# Side-chain swaps in a minibinder against a DUF1476 family protein

The target is a DUF1476 family protein from Rhizobiaceae, and the sequence used here may represent a single domain of it.

Target sequence: MDTWRMVRRNKLVGMWAAQKLGLFGESATAYSNDLARGTLDVKRNDVLAIIRRDFDAAGVVQSREQILSVMTQSWLDAGRKTDSADASDAALVQIARNLQPR

Starting design, an 84-residue helical minibinder: DWHKDMKELVRIAGLIGSKKLNKRLVDTMLAALDFESSLERYQRESKTNPGFDARAALADLDAKAKFVNDSIKAFYALAKELAQ

Computed backbone of the complex, before any changes:
């Protein structure tokens, strides 16, 4: 179920980004949920671009590659929780697909 | 375990193709993820923290579970409305 995994991945990445922005508790949850709410909206689903914008505005220094690495790990973590078969190969294909700009 | 419910909601949302319904789907999934996070915290803290307020945590879990179920109902109501 690709949608479920994408939402879970984006929430995980969002929680990590919230930590870097100095958000905690309910503020961290709100940030991560807002990021994940854009999962099925083509105008709001570029997670990398959104996080870079927010980091730049807040003065948080994280490279594009660092953010992509977290997105990759979050995708693998999301698959471990929600999927049974084909986890490793399917996850890698899906990550490549999700990293393409739109 | 709302795994079966989420599969069915995804199927329905894909058939209808509504932006509104897709947003409702994602909100429902987020509610379920928030419940999962709270349950994991409850399971961990109840074992490792003698000062953990288990009664308050169980009440929070009940409220979140109700919210997930209400969100699923709201999804079906919107889907029925859009299919007419």
């Amino acid at each position: 179920m690709d949608t479920w995994r994408m939402v879970r991945r984006n929430k995980l990445v969002g929680m990590w980004a919230a930590q870097k922005l100095g958000l905690f508790g309910e503020s961290a949850t709100a940030y991560s949920n807002d990021l994940a709410r854009g999962t099925l909206d083509v105008k709001r689903n570029d997670v990398l671009a959104i996080i870079r914008r927010d980091f730049d505005a807040a003065g948080v220094v994280q490279s594009r590659e660092q953010i992509l690495s977290v997105m990759t790990q979050s995708w693998l973590d999301a698959g471990r929780k929600t999927d049974s078969a084909d986890a490793s190969d399917a996850a890698l294909v899906q990550i490549a697909r999700n990293l393409q700009p739109r | 375990d709302w795994h079966k419910d989420m599969k069915e909601l995804v199927r329905i949302a894909g058939l209808i193709g509504s932006k509104k319904l897709n947003k409702r789907l994602v909100d429902t999934m987020l509610a379920a993820l928030d419940f999962e996070s709270s349950l994991e915290r409850y399971q961990r803290e109840s074992k490792t923290n003698p000062g953990f307020d288990a009664r308050a945590a169980l009440a929070d879990l009940d409220a979140k579970a109700k919210f997930v179920n209400d969100s699923i109902k709201a999804f079906y109501a919107l889907a029925k409305e859009l299919a007419q």

The site is mostly helical. It combines the target's hydrophobic Trp4, Val7 and Leu40 with its positively charged Arg8, Lys11, Arg37 and Lys81. All structures and binding outcomes here are computed, and confirming them would take experiments. Each design is made from the running best, initially the starting design, and compared with it.

## L25F

Problem: In the binder's second helix, Leu25 becomes phenylalanine. How does the design fare?

Solution: It is predicted to bind far worse and is dropped. Leu25 only grazes the target's Thr3 and Leu40, and with phenylalanine no reliable bound arrangement emerges. The rigid ring may be too bulky here, although the contacts cannot establish that.

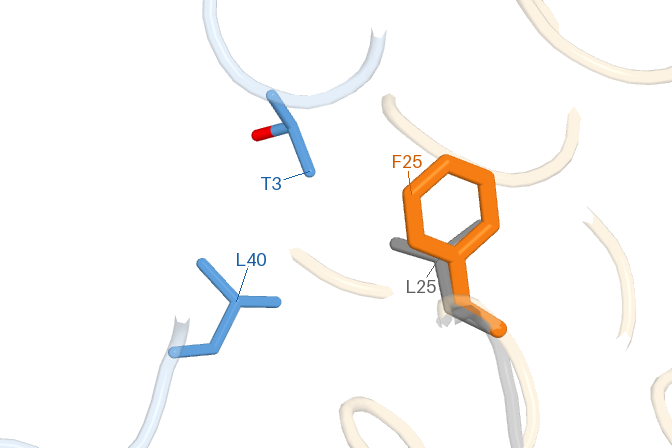
L25F is overlaid on the earlier pose, with the old side chain gray, the new one orange and target Thr3 and Leu40 blue. The close-ups each come from a single predicted structure, whose polar contacts are dashed; the discussion ignores those that don't recur across predictions.

## M29R and D34E

Problem: What follows when M29R and D34E are made together in the second helix?

Solution: The pair underperforms badly in silico, so neither swap is kept. Binder Met29 lay against the target's Thr3, Trp4 and Val7, while Asp34 formed a salt bridge with target Lys11. The variant cannot be placed with confidence. Burying a charge in a largely nonpolar patch is a plausible cost, but the two effects cannot be separated.

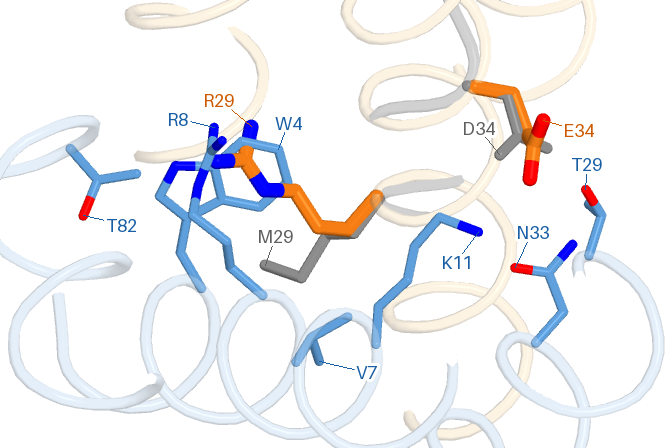
M29R and D34E are overlaid on the earlier pose near target Trp4, Val7, Lys11 and Asn33.

## M29S and L33R

Problem: The same helix takes serine at 29 and arginine at 33. What is the effect?

Solution: Predicted binding is far worse, and the starting design stays. Binder Leu33 rested against the target's Trp4, Arg8 and Lys11, next to the patch covered by Met29. With both made polar, no dependable complex is modelled. Lost hydrophobic contact and repulsion between positive charges could each contribute.

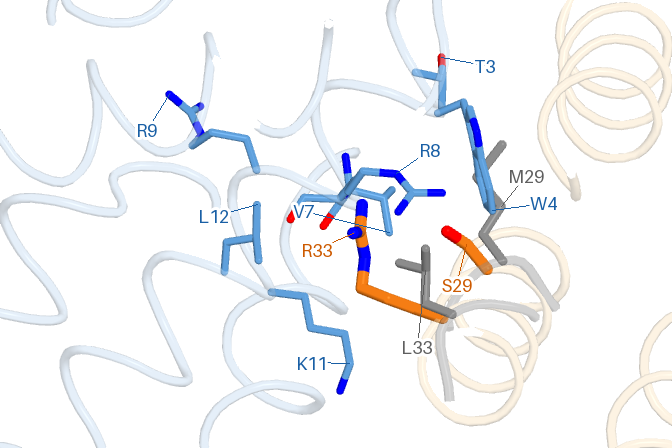
M29S and L33R are overlaid on the earlier pose beside target Trp4, Val7, Arg8 and Lys11.

## D1S

Problem: Serine replaces Asp1 in the loop at the binder's N terminus. How does this compare?

Solution: The design is predicted to bind far better and becomes the running best. Asp1 had no consistent partner, whereas Ser1 meets the target's Asp89. The binder also shifts, bringing its Trp2 against target Leu92 and its Leu39 against target Ala91. Removing a negative charge may let this end approach the acidic Asp89.

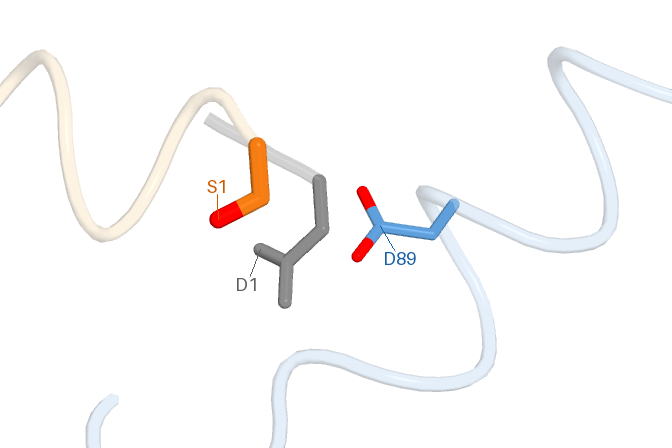
D1S appears beside target Asp89, with the old binder overlaid on the new pose.

## M29A

Problem: With Ser1 in place, what happens when Met29 in the second helix is shortened to alanine?

Solution: The design underperforms by a wide margin in silico and is discarded. Methionine reached the target's Thr3, Trp4 and Val7, and the alanine variant has no convincing placement. This swap isolates position 29 and suggests that being nonpolar is not enough: the side chain probably needs length to fill the patch.

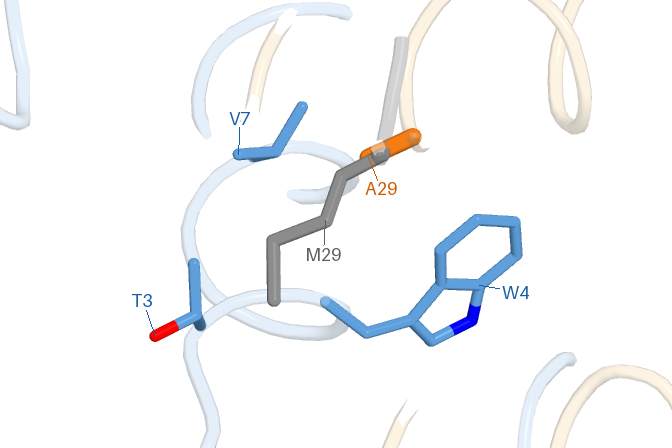
M29A is shown with target Thr3, Trp4 and Val7.

## V10Y

Problem: Val10 in the binder's first helix becomes tyrosine. What is the result?

Solution: Binding is predicted to be far worse, so valine stays. Val10 touches the target's Thr3, and tyrosine reaches Met1 as well. Binder Asp34 also gains a salt bridge to target Lys11 and a hydrogen bond to Asn33. These gains leave the loss unexplained, and show that added contacts need not improve a design.

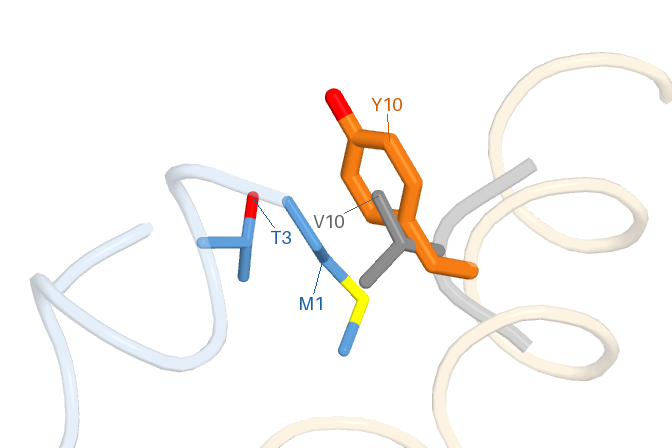
V10Y is shown with target Met1 and Thr3.

## L33K

Problem: How does lysine fare in place of Leu33 in the second helix?

Solution: It underperforms in silico, and leucine is retained. Leu33 lies against the target's Trp4, Val7, Arg8 and Lys11, while lysine contacts Leu12 instead. Leucine probably suits the aromatic ring and the carbon stems of the basic side chains, whose charged tips would repel lysine.

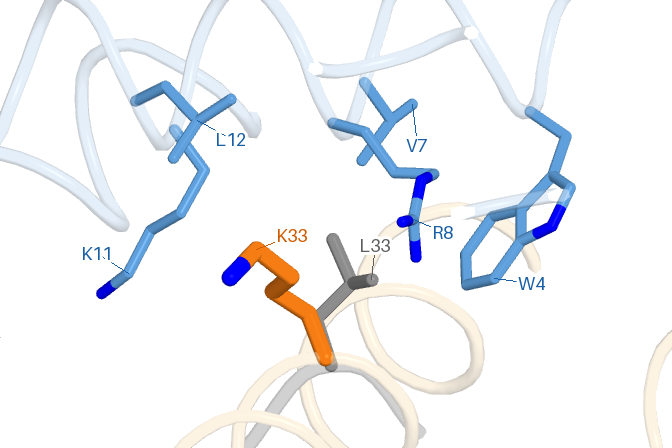
L33K appears among target Trp4, Val7, Arg8, Lys11 and Leu12.

## K19L

Problem: Earlier in the second helix, Lys19 becomes leucine. Does the prediction move?

Solution: Predicted binding is about the same, and the running best stands. Lys19 had no lasting contact with the target, while leucine touches its Asp41. A nonpolar group presumably gains little beside a carboxylate.

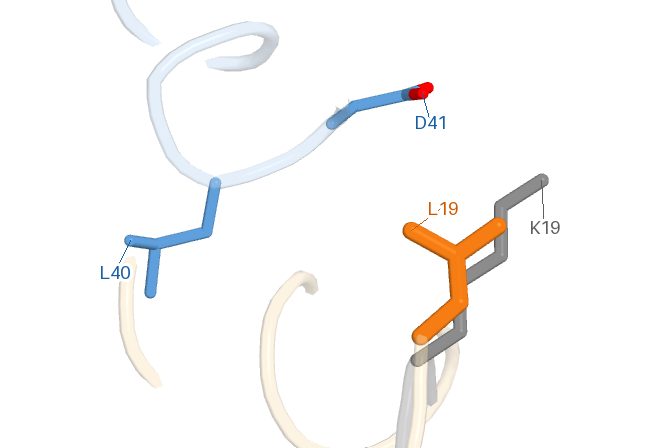
K19L is shown with target Leu40 and Asp41.

## D62F

Problem: What does phenylalanine do in place of Asp62, in the binder's third helix?

Solution: The design performs much the same in silico and is not carried forward. Asp62 touches the target's Leu99, and the ring extends this to Gln100 and Pro101. These residues lie near the chain's end, where flexibility may limit the value of extra contact.

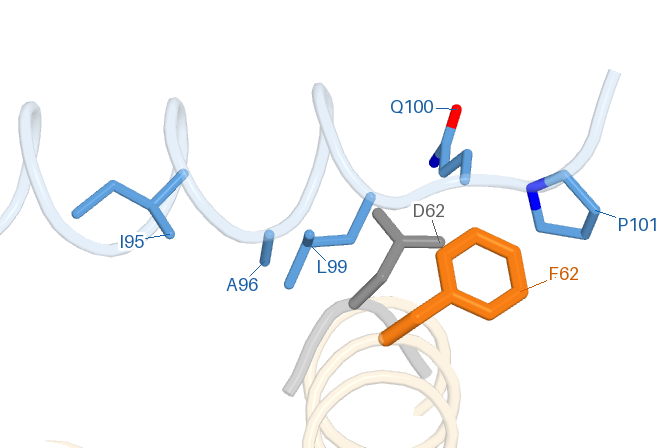
D62F appears near target Leu99, Gln100 and Pro101.

## H3N

Problem: His3, early in the binder's first helix, becomes asparagine. How does the design fare?

Solution: It strongly outperforms the running best in silico and takes its place. His3 leaned on the target's Ala85. Asn3 hydrogen-bonds to the target's Trp4 and Arg8 and to the backbone of Lys81 and Thr82, while its own backbone bonds to target Asp86. The compact amide, both donor and acceptor, seems to link separate stretches of the target. The gain comes despite binder Leu30 losing contact with target Val7, and binder Phe35 with target Leu92.

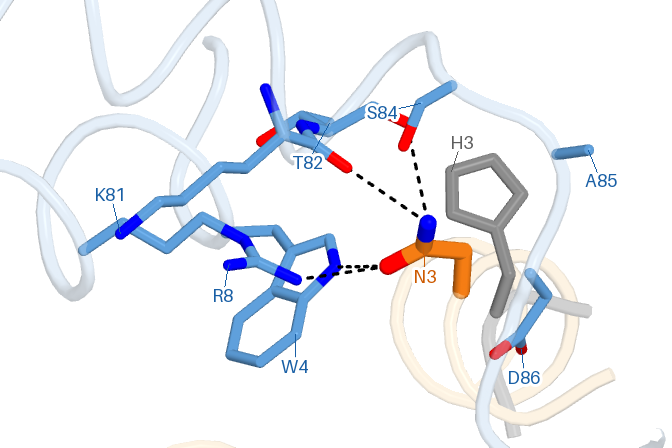
H3N is shown with target Trp4, Arg8, Lys81, Thr82, Ala85 and Asp86.

## E40R

Problem: What is the effect of swapping Glu40 in the second helix for arginine?

Solution: Predicted binding hardly changes, so glutamate remains. In the running best, Glu40 only brushes the target's Lys81, and arginine finds no regular partner. Tolerance of a charge reversal suggests that this contact contributes little.

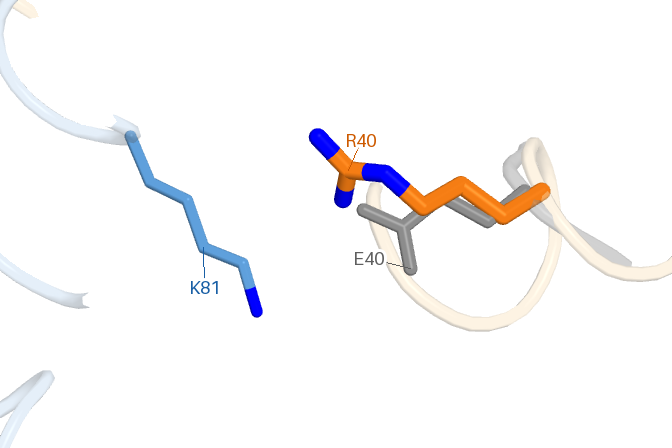
E40R is shown with target Lys81.

## W2F and M29S

Problem: W2F in the binder's opening loop accompanies M29S in the second helix. What follows?

Solution: The design is predicted to bind far worse and is set aside. Phe2 keeps Trp2's contact with target Ser88 but lacks its backbone hydrogen bond to Asp86. Ser29 still touches target Trp4 and Val7 but loses Thr3. New contacts fail to compensate: binder Lys7 meets target Thr82 and forms a salt bridge with Asp83, and binder Val10 reaches target Trp4. Shortening residue 29 is a likely cause given M29A, though W2F may contribute.

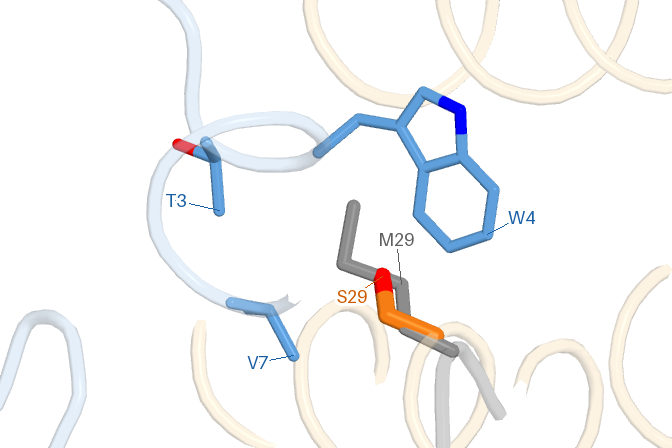
M29S is shown with target Thr3, Trp4 and Val7.

## D27E and F35Y

Problem: The second helix takes glutamate at 27 and tyrosine at 35. How does this compare?

Solution: The pair is predicted to bind better, and both swaps enter the running best. Glu27 preserves Asp27's salt bridge to the target's Arg37 and also lies against that residue, perhaps thanks to its extra methylene. Phe35 touched target Ala91 and Ile95, whereas Tyr35 makes no persistent contact. The closer fit to Arg37 could explain the gain, but neither swap is tested alone.

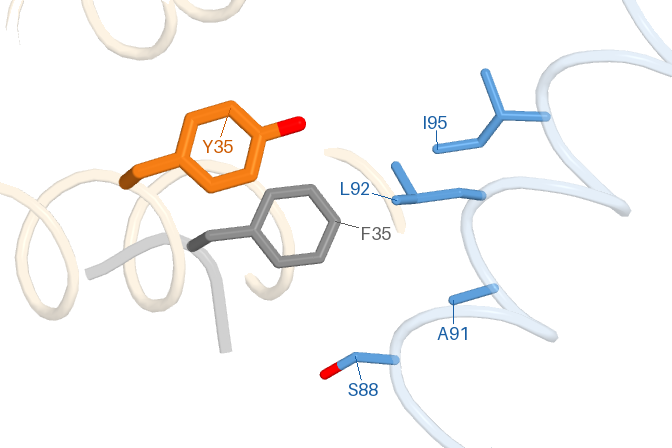
F35Y appears near target Ser88, Ala91, Leu92 and Ile95.

## S1W and Y35V

Problem: What happens with tryptophan at the binder's N terminus and valine at 35 in the second helix?

Solution: This design underperforms in silico, leaving Ser1 and Tyr35 in place. Ser1's backbone hydrogen bond to target Asp89 gives way to contact between Trp1 and target Val93. Neither residue at 35 engages the target consistently, while binder Leu39 and Asp62 gain contact with target Leu92 and Leu99, respectively. The lost bond may matter, as may valine's low helix propensity.

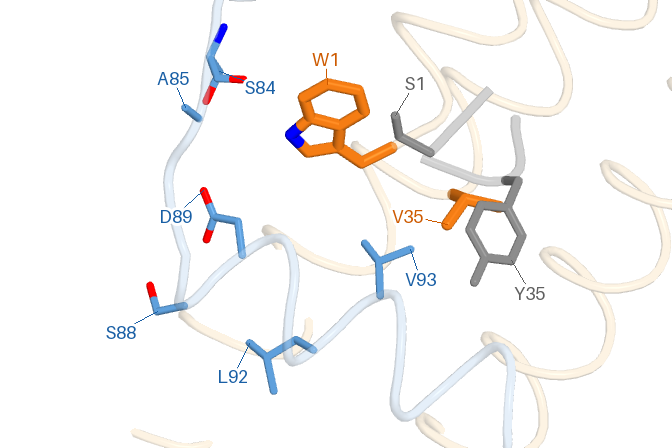
S1W and Y35V are shown with target Ser88, Asp89, Leu92 and Val93.

## M29G and L33F

Problem: Glycine at 29 is paired with phenylalanine at 33 in the second helix. What is the result?

Solution: Predicted binding falls sharply, and both swaps are dropped. Binder Met29 and Leu33 together covered the target's Thr3, Trp4, Val7, Arg8 and Lys11, and the variant yields no trustworthy complex. Glycine removes a side chain and can loosen a helix. The larger ring at 33 offers no rescue, though its own effect is unknown.

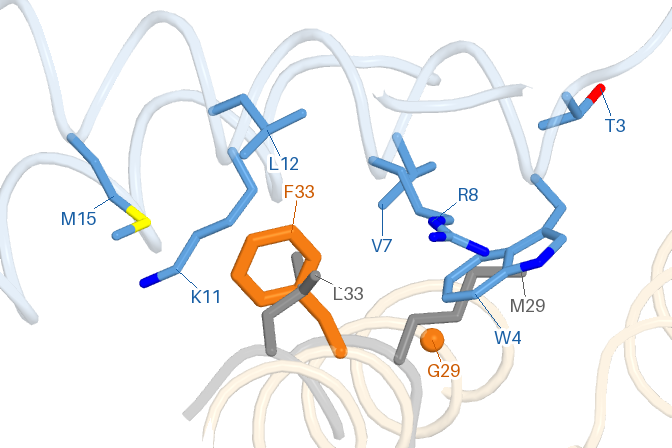
M29G and L33F are overlaid on the earlier pose near target Thr3, Trp4, Val7, Arg8 and Lys11.

## N3Y

Problem: How does tyrosine fare in place of Asn3 in the binder's first helix?

Solution: It is predicted to bind far worse, so asparagine stays. Tyrosine rests against the target's Trp4, Thr82 and Asp86 but makes none of asparagine's hydrogen bonds. Binder Met6, Lys7 and Val10 gain contact with target Met1, while binder Leu30 loses target Arg37. Like histidine, this ring seems unable to reproduce the small amide's bonding geometry.

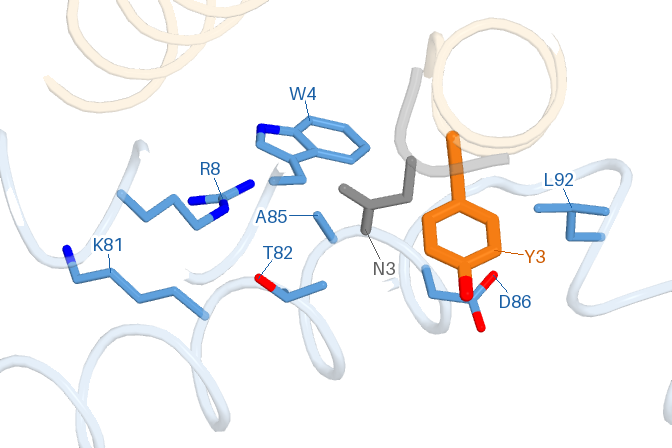
N3Y is shown with target Trp4, Arg8, Lys81, Thr82 and Asp86.

## What this target wants from a binder

The best design overall carries D1S, H3N, D27E and F35Y, and is predicted to bind far better than the start, with a confidently modelled interface.

Final sequence: SWNKDMKELVRIAGLIGSKKLNKRLVETMLAALDYESSLERYQRESKTNPGFDARAALADLDAKAKFVNDSIKAFYALAKELAQ

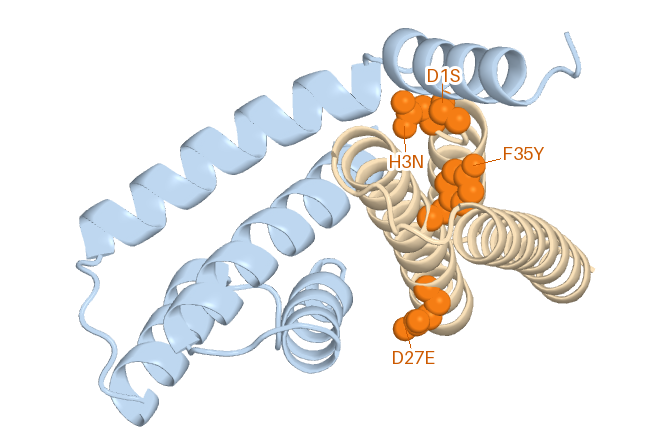
The final complex shows the target in pale blue and the binder in pale orange, with side chains that differ from the start as orange spheres.

The predictions favor a hydrophobic center on the binder's second helix: a long methionine at 29 over the target's Thr3, Trp4 and Val7, and leucine at 33 against its Trp4, Arg8 and Lys11. Near the binder's N terminus they favor small, neutral, polar residues, with serine at 1 beside target Asp89 and asparagine at 3 bonding to target Trp4, Arg8 and the backbone of Lys81 and Thr82.

Around these, glutamate at 27 pairs with target Arg37 and is favored in combination with tyrosine at 35. Binder Glu36 and Glu40 form salt bridges with target Arg8 and Lys81, though the first is untested and the second appears dispensable.

The predictions argue against shortening residue 29, putting a positive charge at 33, or introducing tyrosine at 3 or 10 or phenylalanine at 25. Extra hydrophobic contact at 19 or 62 brings no clear computed benefit.